The target is a helix-turn-helix domain-containing protein from Comamonadaceae, possibly one domain of a longer chain.

Target sequence: MTRLKLIRQHLGVTQTVLGQALGCVQGGIAAYESGRDLPRKRAEKLIEFAATKGCRLTFDHVYGDLPLPSYRMEAVVAGVACD

Starting binder, a 94-residue helical miniprotein: SKAARERRQMRQGREELESAKRSAKLLRKKLKKFKLEKSKKLQKLMKKIDKLIAKIQKLVKKDDPKYIEKIQKLVRQAVQVMNKTVEEIKRKIQ

The two are predicted to dock like this:
Amino acid sequence: MTRLKLIRQHLGVTQTVLGQALGCVQGGIAAYESGRDLPRKRAEKLIEFAATKGCRLTFDHVYGDLPLPSYRMEAVVAGVACD
Amino acid sequence: SKAARERRQMRQGREELESAKRSAKLLRKKLKKFKLEKSKKLQKLMKKIDKLIAKIQKLVKKDDPKYIEKIQKLVRQAVQVMNKTVEEIKRKIQ
Repeated sequence: MTRLKLIRQHLGVTQTVLGQALGCVQGGIAAYESGRDLPRKRAEKLIEFAATKGCRLTFDHVYGDLPLPSYRMEAVVAGVACD
Repeated sequence: SKAARERRQMRQGREELESAKRSAKLLRKKLKKFKLEKSKKLQKLMKKIDKLIAKIQKLVKKDDPKYIEKIQKLVRQAVQVMNKTVEEIKRKIQ
């Protein structure tokens, strides 16, 4: 399992949803999950997207093997209703 | 070491279980606040969340590293269902 696939599954989203967040199509995410190098600009968007889901990632999480942080599901739930 | 990694992973699983429990409570409060308690779709999603939390808690209570992978898989499933639940609440309060 590639690092990006592990992160996507950790965030609980589909390849299509992640592609929308990173600015590429679902097929592009599939290529990254099959081993294509993830550009730093897309890694930046991944980190930003993860923050909106209550998961604070760093480049060491994206490119390294740092254990993924605990998912803070209650922050996402609390934030949705502020509208 | 392997033992240290397994201790960290089990601790993370316990933390994620407690986060899931807190989140389920918050979701039920949101359903009451927005008068969505009778929605069959939301009732089904909340029931699935409760079942996943129960499965995670059972495995966490065993406190055995051989269940780490299963715990992680169930947590990912719970995250997916909670995301779906949040999106459905958003859709109904629009």

The target's site spans Gln9 to Gly12, Thr52 and Lys53, and the loop and helix running from Pro67 toward Asp83. All structures and outcomes here are model predictions, untested at the bench.

## Round 1: positions 16 and 23

The starting binder, which had no reliable pose, received asparagine in place of Glu16 and alanine in place of Ser23, both on helix 1. The pair ranked higher and became the current lead. Asn16 lay against the target's Ser70 and Tyr71, hydrogen-bonding to the Tyr71 backbone, while Ala23 met its Met73 and Glu74. Either swap could have settled the pose.

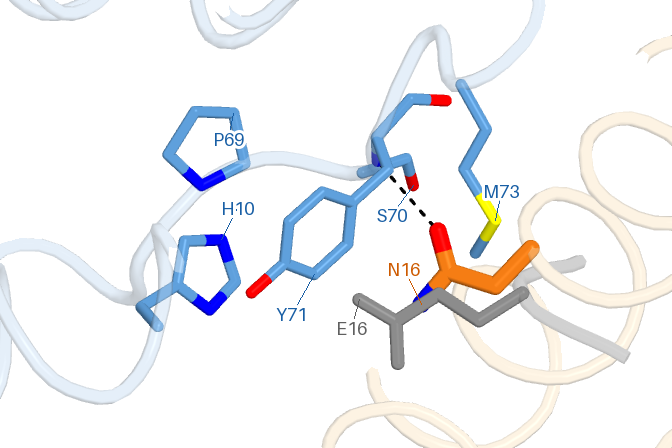
Asparagine in place of Glu16 near Ser70 and Tyr71, with the old side chain gray, the new one orange and target residues blue. Only one of the repeated predictions is pictured each time, with dashes for its possible hydrogen bonds; only those that persist from model to model count as bonds in the text.

## Round 2: position 23

Next came phenylalanine in place of Ala23, which touched the target's Met73 and Glu74. Predicted affinity fell sharply, and the swap was dropped. No credible pose remained, probably because the ring could not fit where the chains came so close.

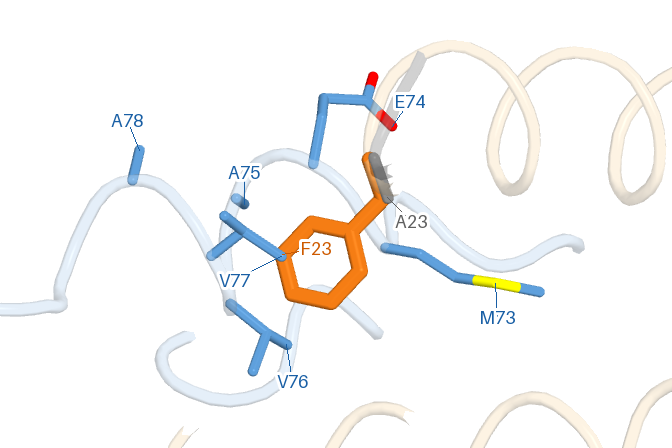
Phenylalanine in place of Ala23, overlaid beside the target's Met73 and Glu74.

## Round 3: positions 75 and 83

Helix 3 took alanine in place of Val75, which touched the target's Tyr71, and glutamine in place of Asn83, which hydrogen-bonded to its Leu11 backbone. The pair was predicted to be advantageous and was kept. Ala75 still met Tyr71, while Gln83 hydrogen-bonded to the target's Lys53 and Thr52 backbone and touched its Val76. The longer amide's reach may have helped.

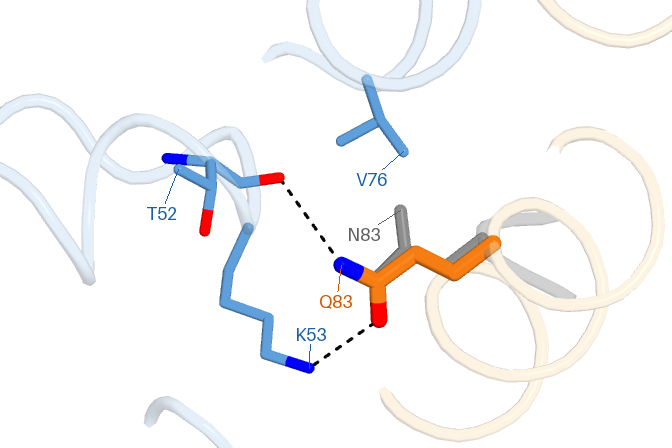
Glutamine in place of Asn83, overlaid near the target's Thr52, Lys53 and Val76.

## Round 4: position 80

This round put aspartate in place of Gln80, a helix 3 residue hydrogen-bonded to the target's Gly12 backbone. Predicted affinity rose, giving a new lead. Asp80 formed a salt bridge with the target's Lys53, and opposite charges plausibly outweighed the lost bond.

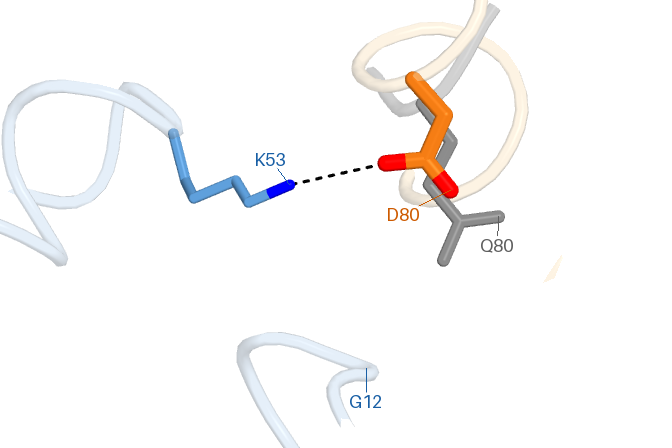
Aspartate in place of Gln80, with the target's Gly12 and Lys53.

## Round 5: positions 19 and 23

Glycine went in place of Ser19, and glutamate in place of Ala23. Ser19 had hydrogen-bonded to the target's Glu74 and the backbone of Tyr71 and Met73; Ala23 had touched its Met73 and Val77. The variant ranked far lower and was discarded. Its pose became uncertain, perhaps through losing the serine's bonds or crowding a charge against nonpolar residues.

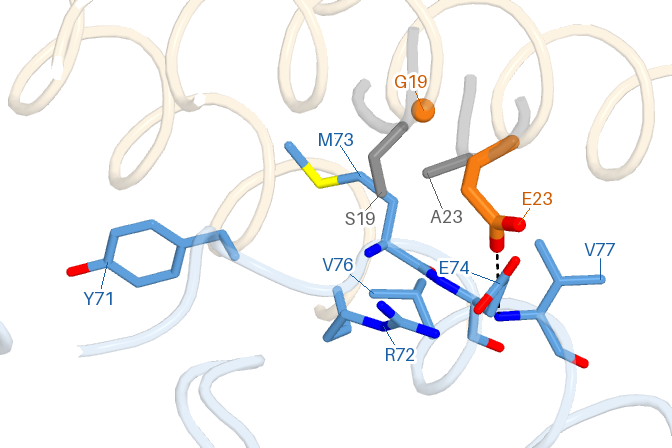
Glycine in place of Ser19 and glutamate in place of Ala23, near the target's Tyr71, Met73 and Glu74.

## Round 6: positions 12 and 15

Helix 1 received histidine in place of Gln12 and tyrosine in place of Glu15. Gln12 had hydrogen-bonded to the target's Leu68 backbone and touched its Ser70, to which Glu15 was hydrogen-bonded. The pair was predicted to be severely damaging, so the lead stood. No dependable pose emerged; one or both rings may have fitted poorly against this loop.

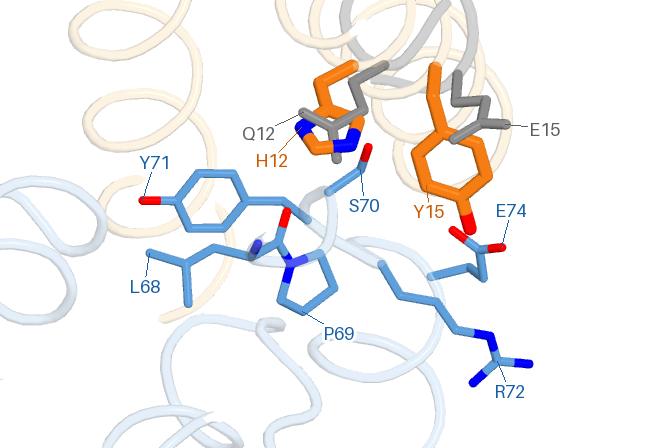
Histidine in place of Gln12 and tyrosine in place of Glu15, near the target's Leu68 and Ser70.

## Round 7: position 76

The swap was lysine in place of Arg76, which rested on the target's Leu11 and Tyr71 from helix 3. It ranked lower and was set aside. Lys76 touched the target's Gly12 and Tyr71 and hydrogen-bonded to its Gln9 backbone, but left Leu11. Since the charge was unchanged, a broad, flat side chain may matter more here.

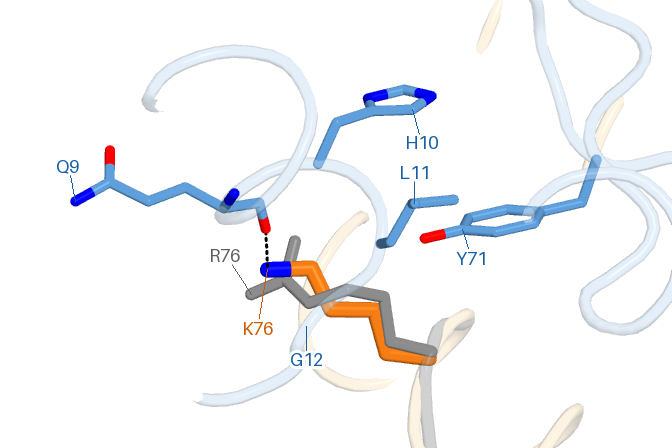
Lysine in place of Arg76, with the target's Gln9, Leu11, Gly12 and Tyr71.

## Round 8: position 75

Valine returned in place of Ala75, a neighbor of the target's Tyr71. Predicted affinity rose, and valine stayed. It touched the same ring, perhaps covering more of it, while the binder's Asn16 gained packing on that ring and other contacts shifted. This suggests that Gln83 had supplied the gain in round 3.

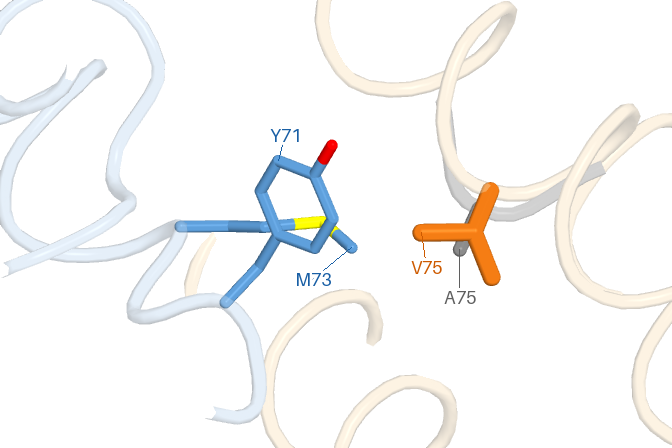
Valine in place of Ala75, beside the target's Tyr71 and Met73.

## Round 9: positions 15 and 82

This variant carried glutamine in place of Glu15, which hydrogen-bonded to the target's Ser70, and leucine in place of Met82, which touched its Met73 and Val77. The pair was predicted to be tolerated, without displacing the lead. Gln15 kept the bond, suggesting that charge was dispensable there, and Leu82 retained only Met73.

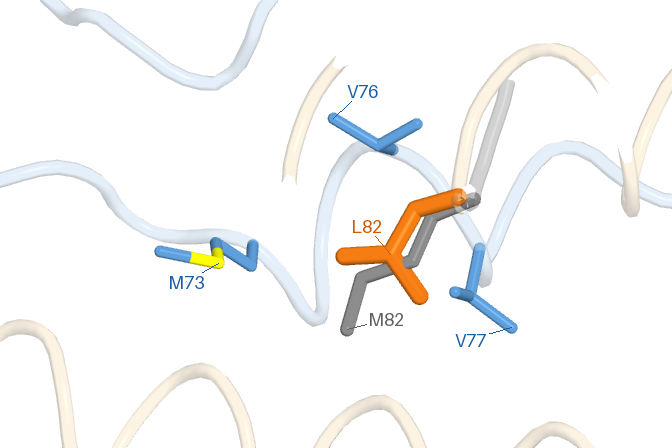
Leucine in place of Met82, near the target's Met73, Val76 and Val77.

## Round 10: position 20

Helix 1 took glycine in place of Ala20, which sat against the target's Met73. The ranking hardly moved, and alanine was retained. Gly20 only grazed Met73, so the methyl group apparently contributed little.

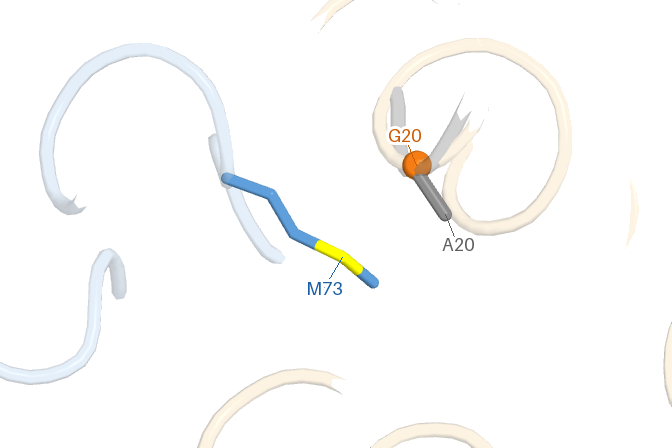
Glycine in place of Ala20, beside the target's Met73.

## Round 11: positions 76 and 78

Phenylalanine went in place of Arg76, and leucine in place of Ala78. Arg76 had by then hydrogen-bonded to the target's Gln9 backbone and touched its Leu11 and Gly12; Ala78 had no stable partner. The design ranked higher and took the lead. Phe76 lay across the target's His10, Leu11 and Gly12, and Leu78 reached its Met73. Added nonpolar burial at either position could explain the gain.

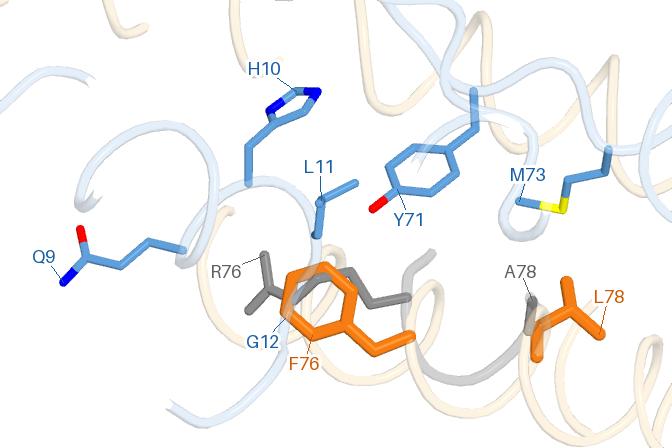
Phenylalanine in place of Arg76 and leucine in place of Ala78, with the target's His10, Leu11, Gly12 and Met73.

## Round 12: positions 12 and 30

The swaps were methionine in place of Gln12, hydrogen-bonded to the target's Leu68 backbone, and glutamate in place of Lys30, which touched its Val77 and Ala81 from helix 1. Predicted affinity held about level, and neither was adopted. Met12 leaned on the target's His10 and Ser70, and Glu30 on its Val80 and Ala81. New packing may have offset the lost bond.

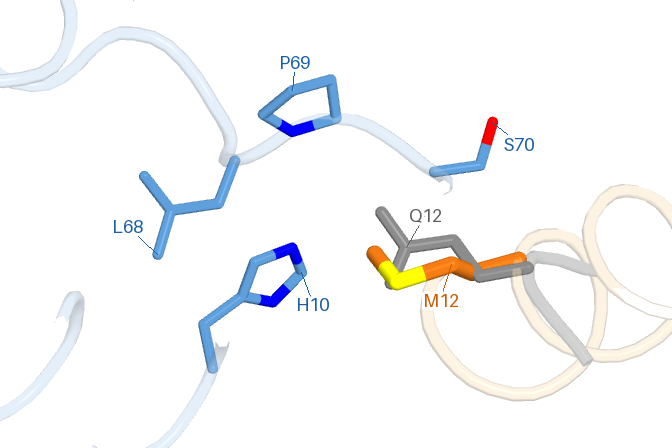
Methionine in place of Gln12, near the target's His10, Leu68 and Ser70.

## Round 13: position 16

Glutamine was tried in place of Asn16, which lay against the target's Tyr71 and hydrogen-bonded to its backbone. The swap was predicted to be damaging and was rejected. Gln16 kept both interactions and added the target's Ser70, so the contacts do not explain the loss.

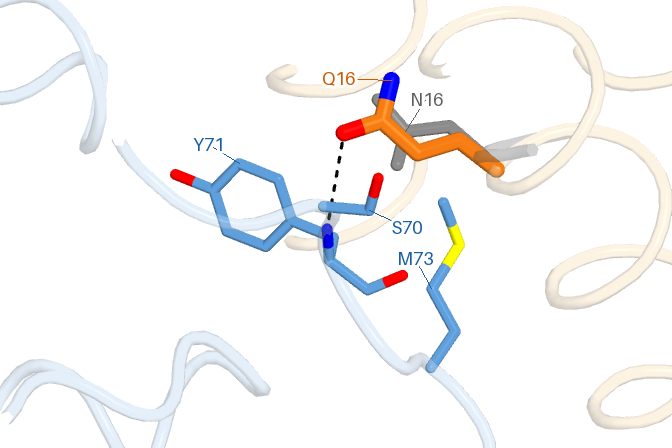
Glutamine in place of Asn16, beside the target's Ser70 and Tyr71.

## Round 14: position 16

Glutamate went in place of Asn16, still paired with the target's Tyr71. Predicted affinity fell, leaving the lead unchanged. Glu16 had the same partners as Gln16. Both are one carbon longer than asparagine, so length may matter more than charge.

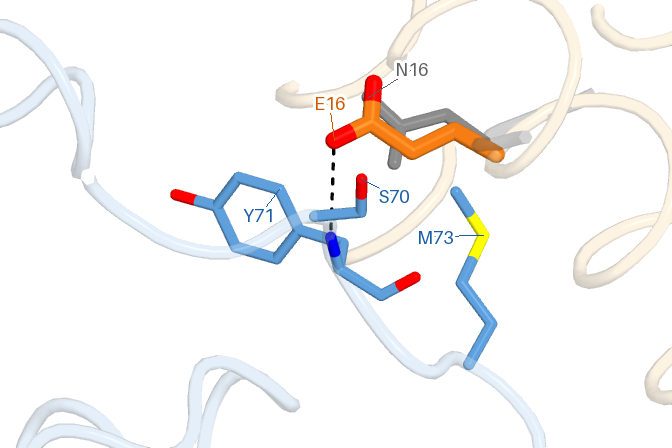
Glutamate in place of Asn16, beside the target's Ser70 and Tyr71.

## Round 15: positions 30 and 78

Methionine was put in place of both Lys30, which touched the target's Val77 and Ala81, and Leu78, which touched its Met73. The variant ranked about even and was not carried forward. Both kept their partners, and Met30 added the target's Val80, suggesting that similarly sized chains served equally well.

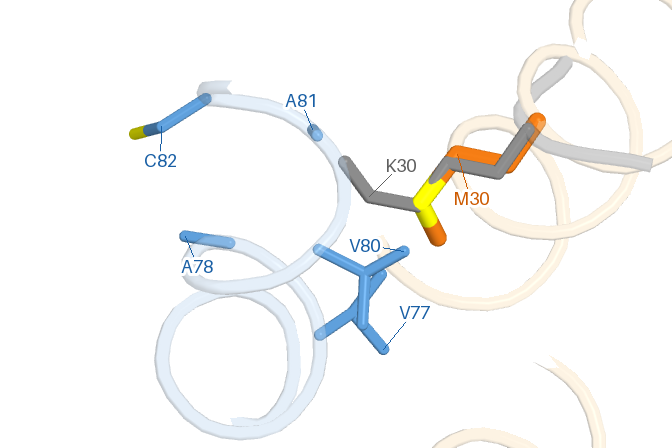
Methionine in place of Lys30, near the target's Val77, Val80 and Ala81.

## Round 16: positions 12 and 23

This round combined glutamate in place of Gln12, hydrogen-bonded to the target's Leu68 backbone, with asparagine in place of Ala23, which touched its Met73. Predicted affinity dropped steeply, and both were discarded. The pose was no longer trustworthy. Glutamate cannot ordinarily donate a hydrogen bond, but methionine had been tolerated there, making crowding at position 23 the likelier cause.

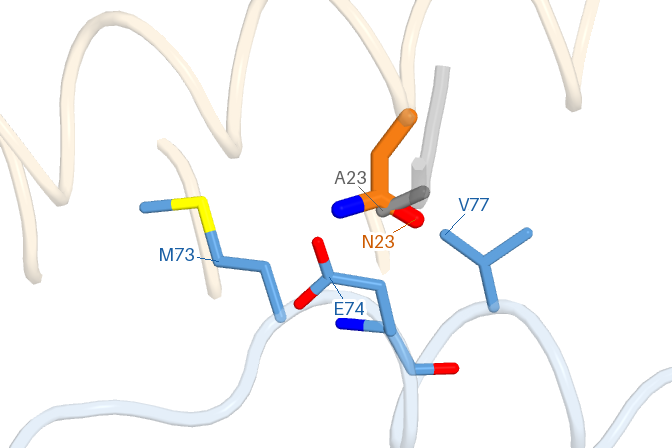
Asparagine in place of Ala23, near the target's Met73, Glu74 and Val77.

## Round 17: positions 8, 82 and 92

The binder received lysine in place of Arg8, isoleucine in place of Met82 and leucine in place of Lys92. Arg8 had skimmed the target's Pro67, Met82 had touched its Met73, and Lys92 had no lasting partner. The trio ranked higher and was kept. Lys8 and Leu92 stayed as uninvolved as their predecessors, while Ile82 touched the target's Met73 and Val76, and the binder's Val86 also gained that valine. Closer nonpolar packing is a plausible cause, though no swap was isolated.

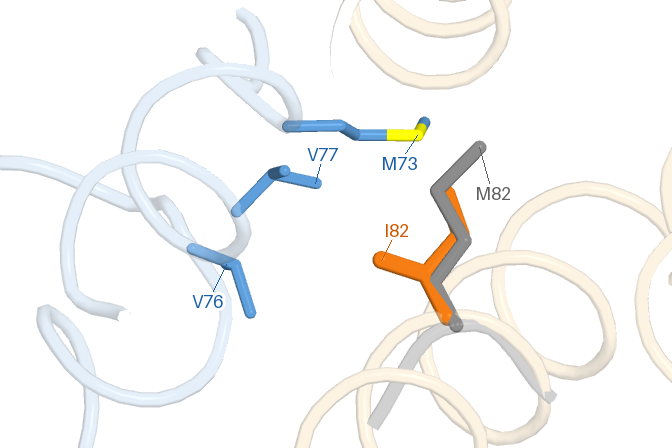
Isoleucine in place of Met82, with the target's Met73, Val76 and Val77.

## What the target wants

The round 17 design was the best overall, ranking far above the start with a confidently predicted interface.

Final sequence: SKAARERKQMRQGRENLESAKRAAKLLRKKLKKFKLEKSKKLQKLMKKIDKLIAKIQKLVKKDDPKYIEKIQKLVFQLVDVIQKTVEEIKRLIQ

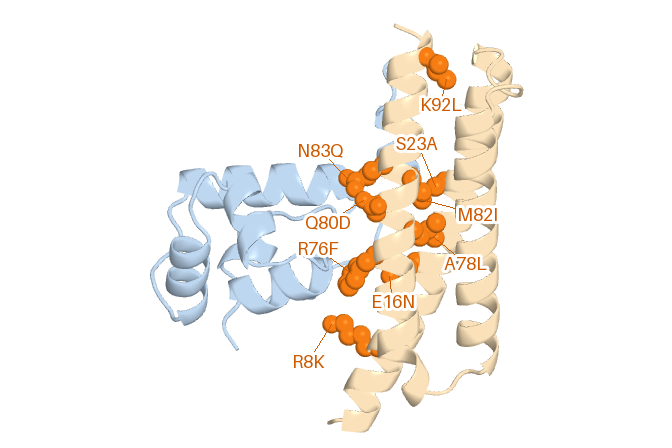
The final complex, with the target pale blue, the binder pale orange and side chains that differ from the start as orange spheres.

The predictions favor polar side chains on helix 1 that pair with the target's loop: Gln12 with the Leu68 backbone, Glu15 with Ser70, the short Asn16 with the Tyr71 backbone, and Ser19 with the backbone of Tyr71 and Met73. Ser19 and the binder's Arg22 also engage the target's Glu74.

They also favor nonpolar cover for the target's Met73, Val76 and Val77, supplied by the binder's Ala20, Ala23, Leu26, Leu27, Leu78, Val79, Ile82 and Val86. On helix 3, the preferred design has valine at 75, a flat ring at 76 over the target's His10 to Gly12, and glutamine at 83 toward its Thr52 and Lys53. Aspartate was favored at 80, although its salt bridge was not among the final contacts. Position 30 appeared permissive.

Above all, the predictions argue against enlarging Ala23, since every variant that did so lost its pose. They also disfavor lengthening Asn16, lysine at 76, and rings at 12 and 15 together.